The target is a HicA family toxin from an addiction module of Actinomycetes. The site addressed here consists largely of two loops, with neighbouring strands and the side of a helix.

Target sequence: MVSEEPTRSIIKRLKHASFTPTDAKGSHTKWTHRSGVSVTIPDGHRVISPGVVRQVNNAIEQSQRNQ

Starting nanobody (VHH): EVQLVESGGGLVQPGGSLRLSCAASGFPLSDSYRIHWVRRAPGKGEELVARINLLTGVTYYADSVKGRFTISADISKNTAYLQMNSLRVEDTAVYYCAREELSESPDDPGPYPDHWGQGTLVTVSS

In silico complex, binder last:
Amino acid sequence: MVSEEPTRSIIKRLKHASFTPTDAKGSHTKWTHRSGVSVTIPDGHRVISPGVVRQVNNAIEQSQRNQ
Amino acid sequence: EVQLVESGGGLVQPGGSLRLSCAASGFPLSDSYRIHWVRRAPGKGEELVARINLLTGVTYYADSVKGRFTISADISKNTAYLQMNSLRVEDTAVYYCAREELSESPDDPGPYPDHWGQGTLVTVSS
């Protein structure tokens, strides 16, 4: 079970895991890792919903796997 | 009173550069906002030129200006900027800056700009 997470914290975790943002289009920003893993987060909010937090957690985990 | 005042427009030849400023007053430029630069050419609608999210640092540029324009902000001067390089005749327009407050709730619809400057005219002509 995951809780809401501040956008600032999400951005810090993505950067630490070597994800980089592409230009936002509309309301969301795509963050991509060299492995090809990506996750999209809302660009207009200060807090990220649990569903999106789970997606970020999964993306970071996937980016760290060698298999 | 919330205000945005654009400056730095003028007449410039194709290939030239201009730096637009958007001075904010009545509120601190902070990570609560996105800042937009929007232009309106004669006889045309509005075009979003560039946007910066002050919380995330993420930027957006229209395809027509990508690689030539750079949006930035200096929090200590309470001012946002648009650096315009390699200007073309089709960049001629009135340029506006606008403020958009980020949503406090993840479930709300995305915000849209709530305050606009009066604009600064950029004319690119040979």

Residues are numbered sequentially along each chain, not by an antibody scheme. All structures and changes in binding were computed, not measured.

In the starting model, CDR3 ran along the target loop from Gly44 to Ser49, pairing backbones with Gly44 and Arg46. CDR2 covered target residues including Ile11, Pro21 and Ala24, while binder Arg34 and Asn53 converged on target Asp43. Each variant was made from, and compared with, the best design so far, called the reference.

Y33H/S103L/D108A made predicted binding stronger, and this variant became the reference. In CDR3, Leu103 kept serine's backbone hydrogen bonds to target Gly44 and Arg46, and Ala108 kept aspartate's backbone bond to target His45. Position 33 in CDR1 had no stable contact before or after. Elsewhere, binder Arg51 gained a salt bridge to target Asp23, but the contacts at the mutated positions did not explain the improvement.

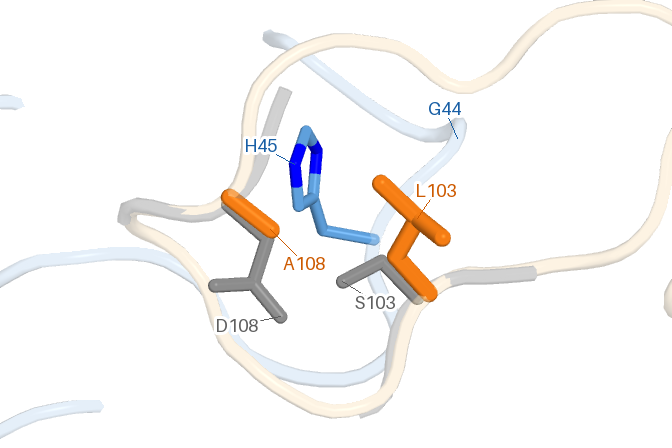
S103L/D108A beside target Gly44 and His45, with old side chains in gray, new ones in orange and target residues in blue. Throughout, dashed lines are the polar contacts of just the one model drawn; the description keeps to bonds found in a majority of the models.

Should the binder carry N53T/L102I/E104D, its affinity was predicted to fall sharply. No reliable complex emerged. In the reference, Asn53 hydrogen-bonded to target Asp43, Leu102 lay against target Gly44 and Arg46, and Glu104 formed a salt bridge with that arginine. The mutations largely preserved chemical character, so reach and branching may have mattered.

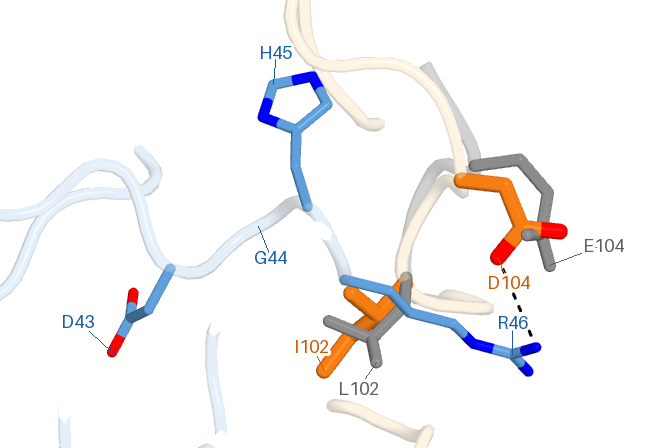
L102I/E104D with the target stretch from Asp43 to Arg46.

The predicted outcome of L102I/G110A for engagement of the target was a loss. Ile102 retained leucine's contacts with target Gly44 and Arg46 and added His45, while Ala110 lost glycine's glancing contact with that histidine. These small CDR3 changes offered no clear explanation.

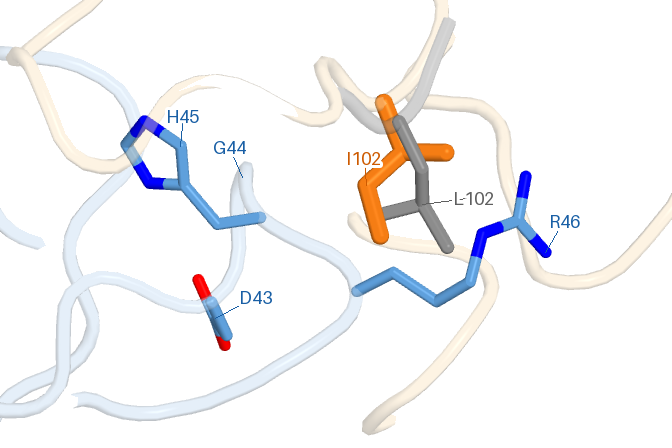
L102I near target Gly44, His45 and Arg46.

D107Y/G110L in the binder was predicted to be about on par with the reference, and was not kept. Tyr107 packed against and hydrogen-bonded to target Glu4, whereas aspartate had had no regular partner. Leu110 spread over target Ser27, Pro42, Gly44 and His45, although binder Leu103 lost its packing against His45. The extra contact brought no evident net benefit.

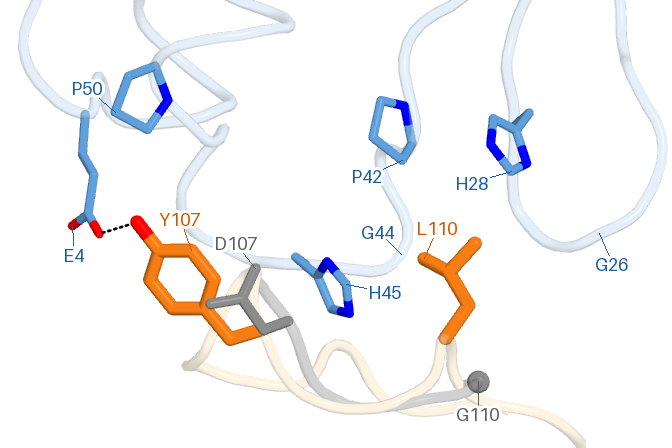
D107Y/G110L with target residues including Glu4, Pro42, Gly44 and His45.

The L103A/A108D/P111G variant, set against the reference, was a far weaker binder in the prediction and could not be placed with confidence. It removed the leucine that rested on target His45 and the proline that rested on target Ser27 and Gly44, and restored a negative charge at binder position 108. The effects of the three mutations could not be separated.

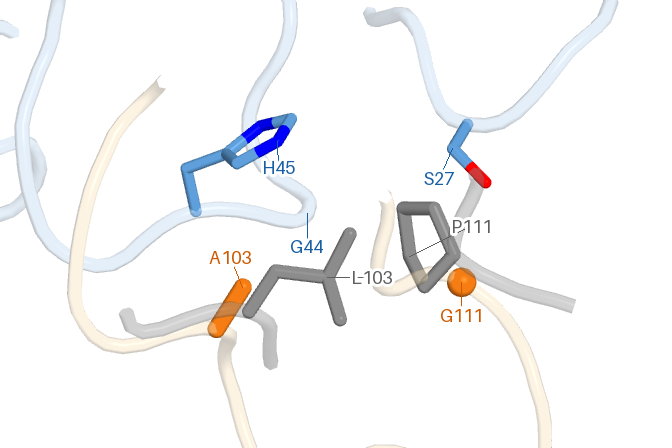
L103A/P111G beside target Ser27, Gly44 and His45.

R51G/E104Q/G110Y made modelled binding much weaker, leaving the binding mode uncertain. Binder Arg51 and Glu104 had formed salt bridges with target Asp23 and Arg46 respectively, which neither glycine nor glutamine can do. Losing those charge pairs was a plausible cause, though a bulky ring also replaced Gly110, which had only grazed target His45.

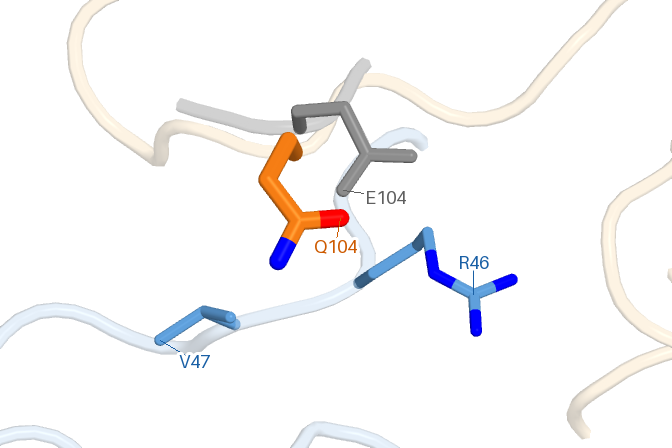
E104Q next to target Arg46 and Val47.

With E100I/L102T/A108R, the binder's affinity was expected to fall steeply, and no dependable pose was found. Isoleucine could not reproduce the hydrogen bond from Glu100 to target Ser27, and threonine offered less nonpolar surface than Leu102 to target Gly44 and Arg46. Arg108 also put a positive charge where alanine's backbone had bonded to target His45. Any of these may have contributed.

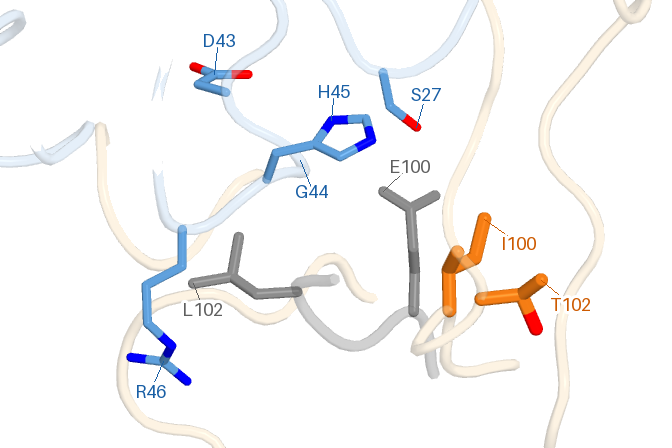
E100I/L102T laid onto the earlier design's pose, with target Ser27 and Asp43 to Arg46.

For computed engagement of the target, the outcome of G110L/P111G was an improvement, and both mutations were carried forward. Where glycine had barely reached target His45, Leu110 spanned both target loops, touching Ser27, Pro42, Gly44 and His45. Gly111 exchanged proline's packing for a backbone hydrogen bond to target Ser27, and binder Arg34 gained a bond to target Thr29. Both mutations had appeared in other combinations without benefit, which suggested that a flexible neighbour helped the leucine settle.

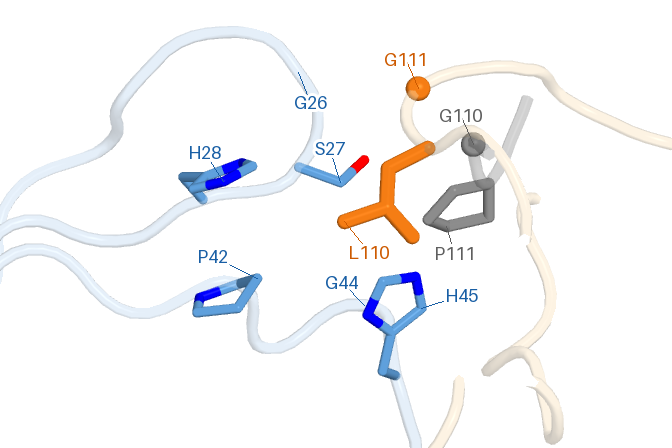
G110L/P111G with target Gly26 to His28, Pro42, Gly44 and His45.

N53R/E104D/L110Q gave what was likely, by prediction, a poorer binder than the reference. In CDR2, Arg53 replaced asparagine's hydrogen bond to target Asp43 with salt bridges to both Asp23 and Asp43. However, Asp104 kept the salt bridge to target Arg46 without glutamate's packing, and Gln110 gave up leucine's patch to touch only target Gly26. The lost packing may have outweighed the new polar contacts.

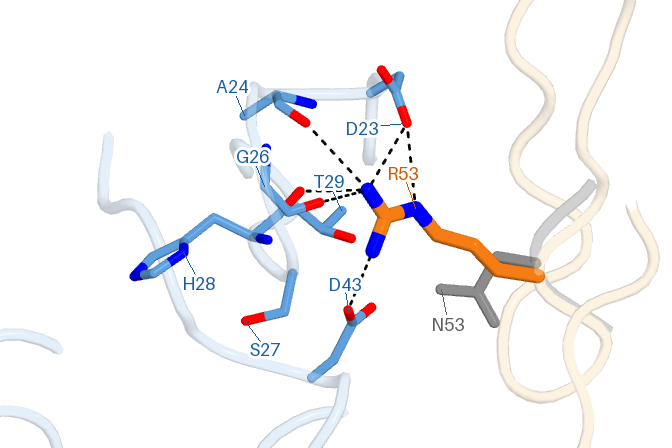
N53R among target residues including Asp23, Gly26, His28 and Asp43.

Compared with the reference, the A108D/L110G/G111P variant was modelled as a much weaker binder. Gly110 only brushed target His45, and Pro111 traded the backbone bond to target Ser27 for its former packing. Asp108 kept the backbone bond to target His45. This reversal supported the value of the Leu110 and Gly111 pair, although the returning charge may have added to the loss.

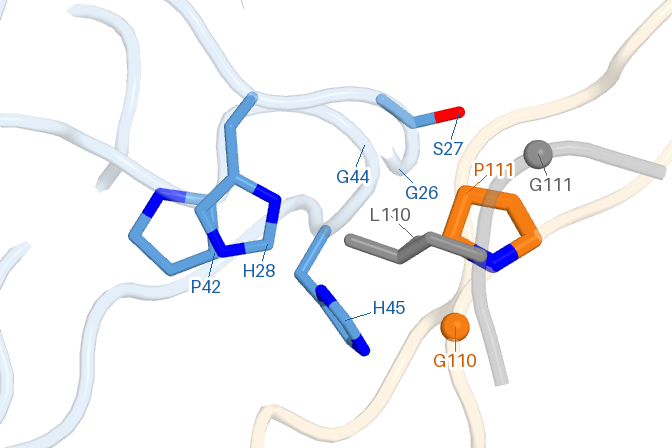
L110G/G111P near target Ser27, Pro42, Gly44 and His45.

T56I/P106L/L110K made predicted binding far weaker. Ile56 in CDR2 kept contact with target Ile11 and added Asp43, an awkward partner for a nonpolar group. Leu106 lay against target Glu4, Val47 and Ser49, in place of proline's backbone bond to target His45. Lys110 held none of leucine's contacts, and binder Arg51 lost its salt bridge to target Asp23. As with glutamine, a polar side chain seemed ill suited to position 110.

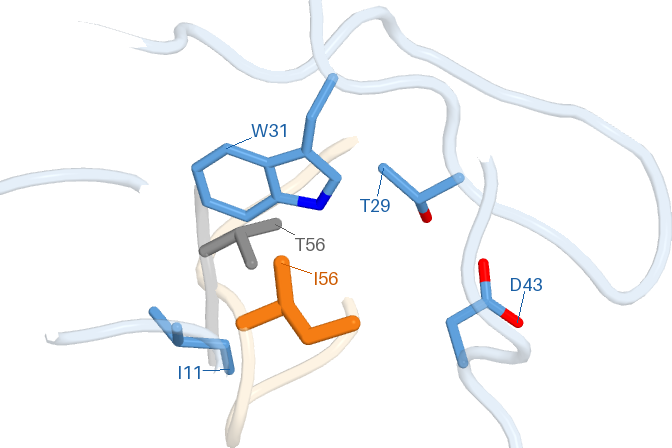
T56I with target Ile11, Thr29, Trp31 and Asp43.

Should the binder carry V58P/L110F/G111D, its affinity was expected to drop greatly. The model gave no trustworthy arrangement. Val58 had covered target Pro21, Thr22 and Asp23, and proline may have distorted that part of CDR2. In CDR3, Phe110 enlarged the side chain between the target loops, while Asp111 added charge and bulk where glycine had bonded to target Ser27.

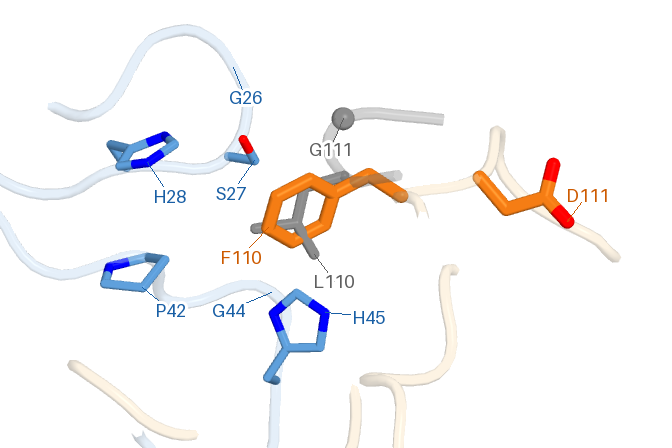
L110F/G111D beside target Gly26 to His28, Pro42, Gly44 and His45.

The outcome of R34Q/N53T/L102Q was a large predicted loss of engagement, with no convincing complex. Binder Arg34 and Asn53 had both held target Asp43, by a salt bridge and a hydrogen bond. Altering them together, while turning Leu102 polar beside target Gly44 and Arg46, probably undermined the grip on that whole loop.

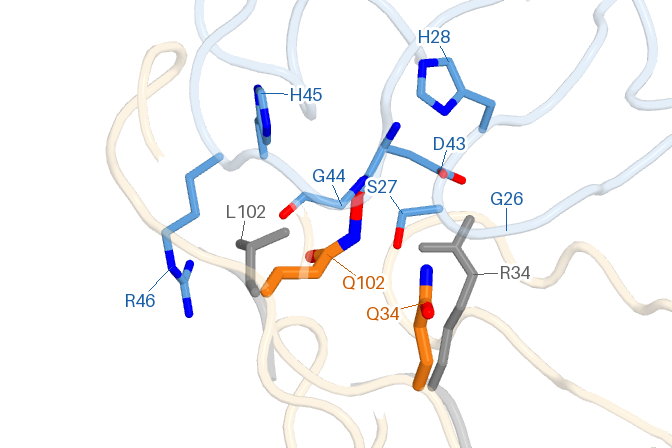
R34Q/L102Q with target Gly26 to His28 and Asp43 to Arg46.

E100Q/E104W/S105Y in the binder was predicted to be far poorer than the reference, and its position on the target was unresolved. Tryptophan removed the charge that had paired Glu104 with target Arg46, and Tyr105 added bulk where serine had skimmed target His45. Gln100 could in principle still hydrogen-bond to target Ser27, so the adjacent aromatics seemed the likelier cause.

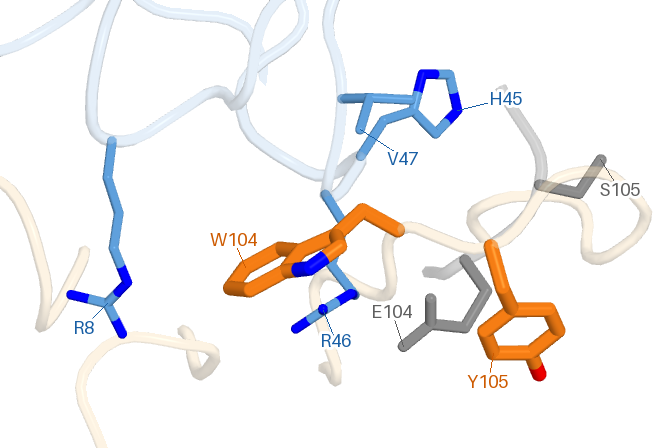
E104W/S105Y laid onto the earlier design's pose, with target Arg8, His45, Arg46 and Val47.

The P28T/D107Y/Y112G variant, set against the reference, was computed to be a stronger binder and replaced it. Tyr107 packed against target Ser49, where aspartate had made no lasting contact. Gly112 lightly touched target Ser27, unlike the tyrosine before it, and binder position 28 stayed out of contact. Binder Pro106 also gained target Ser49, while Gly111 lost its bond to target Ser27. Since D107Y had earlier been part of a neutral variant, extra freedom in CDR3 from Gly112 may have played a part.

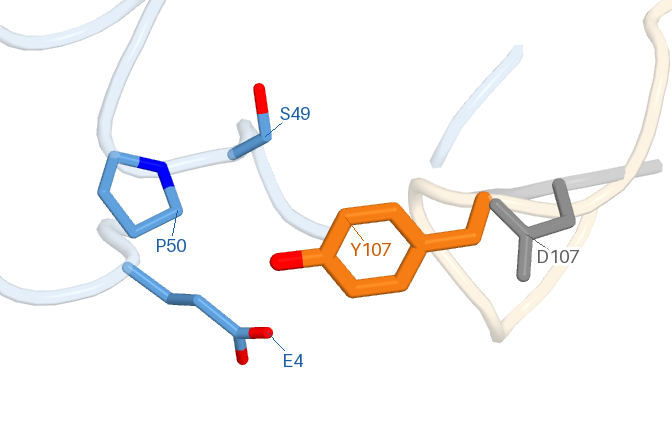
D107Y near target Glu4, Ser49 and Pro50.

R34N/L110I made modelled binding weaker. Ile110 touched the same target residues as leucine, but the short Asn34 lost arginine's salt bridge to target Asp43 and hydrogen bond to target Thr29. The links from binder Asn53 to target Asp43 and from binder Arg51 to target Asp23 also disappeared. The contacts pointed to position 34, although it was not mutated alone.

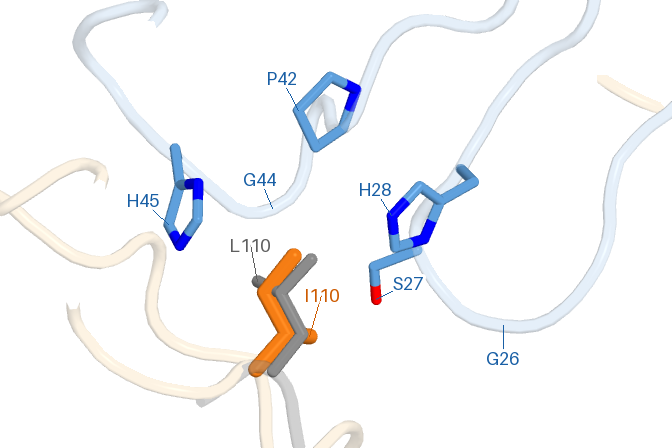
L110I with target Ser27, Pro42, Gly44 and His45.

With S30P/E100R/L110Y, the binder's affinity was predicted to rise, and the variant became the reference. Tyr110 kept leucine's contacts with target Ser27, Gly44 and His45 and exchanged Pro42 for Gly26, plausibly because a flat ring lies well against glycine backbone. Pro30 just reached target Arg8, and Arg100 lost glutamate's bond to target Ser27. CDR1 changed partners too: His33 hydrogen-bonded to target Asp43 as Arg34 released it, and Asp31 moved its salt bridge from target Arg8 to Arg46. The gain could have come from either loop.

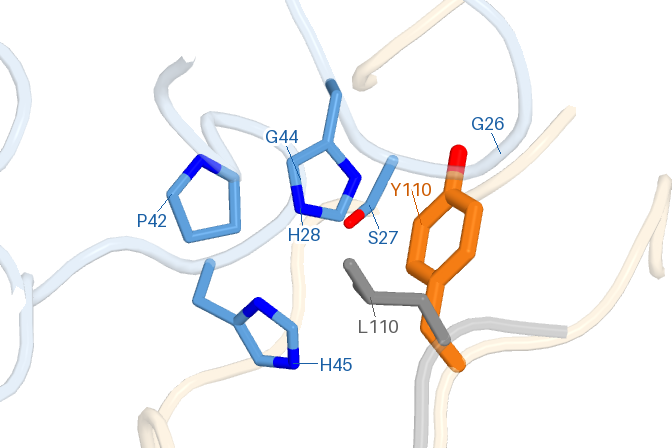
L110Y beside target Gly26, Ser27, Pro42, Gly44 and His45.

The computed outcome of A108Y/Y110L for engagement of the target was a loss. Tyr108 made only the backbone bond to target His45 that alanine had made. Leu110 returned to target Pro42 and left Gly26, which also lost a hydrogen bond from binder Arg34. This fitted a preference for tyrosine at 110 in this background, a cost of bulk at 108, or both.

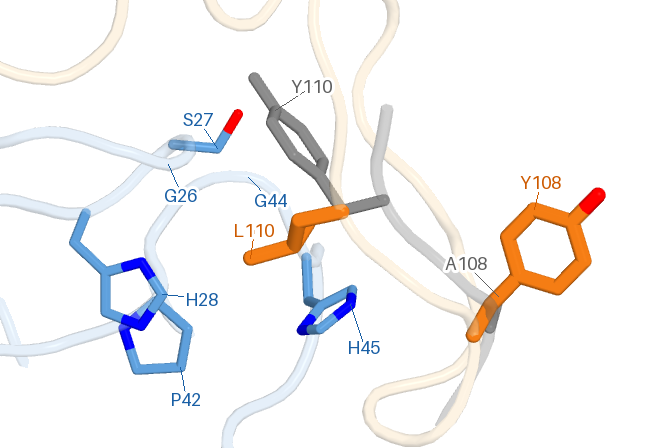
A108Y/Y110L with target Gly26 to His28, Pro42, Gly44 and His45.

The best design overall was the S30P/E100R/L110Y variant. It differed from the starting nanobody by P28T/S30P/Y33H/E100R/S103L/D107Y/D108A/G110Y/P111G/Y112G and was predicted to bind far better, with a confidently modelled interface.

Final sequence: EVQLVESGGGLVQPGGSLRLSCAASGFTLPDSHRIHWVRRAPGKGEELVARINLLTGVTYYADSVKGRFTISADISKNTAYLQMNSLRVEDTAVYYCARRELLESPYAPYGGPDHWGQGTLVTVSS

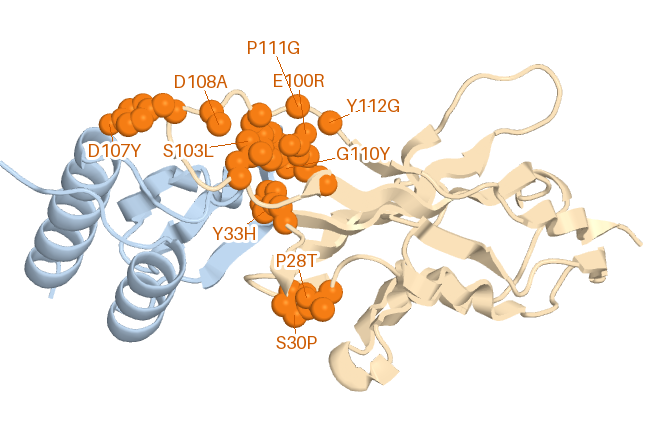
The whole final complex, with the target in pale blue, the binder in pale orange and side chains that differ from the start as orange spheres.

Because mutations always came in groups, the preferences at single positions remained inferences. The predictions favored a CDR3 that paired its backbone with target Gly44 and Arg46 through position 103, flanked by leucine at 102 for packing and glutamate at 104 for the salt bridge to Arg46. They favored a small alanine at 108, proline and tyrosine at 106 and 107 against target Ser49, and a large, mostly nonpolar residue at 110 across the two target loops. Leucine or tyrosine served there, but only in designs with glycine at 111.

In CDR1 and CDR2, the favored arrangement set Arg34 and Arg51 against target Asp23, His33 and Asn53 against target Asp43, and Asp31 against target Arg46. Binder Leu55 and Thr56 covered target Ile11, and Val58 covered target Pro21. The predictions argued against variants that removed those arginines, replaced binder Asn53, Leu102 or Glu104, put proline at 58, or placed glutamine or lysine at 110, even when new contacts appeared elsewhere.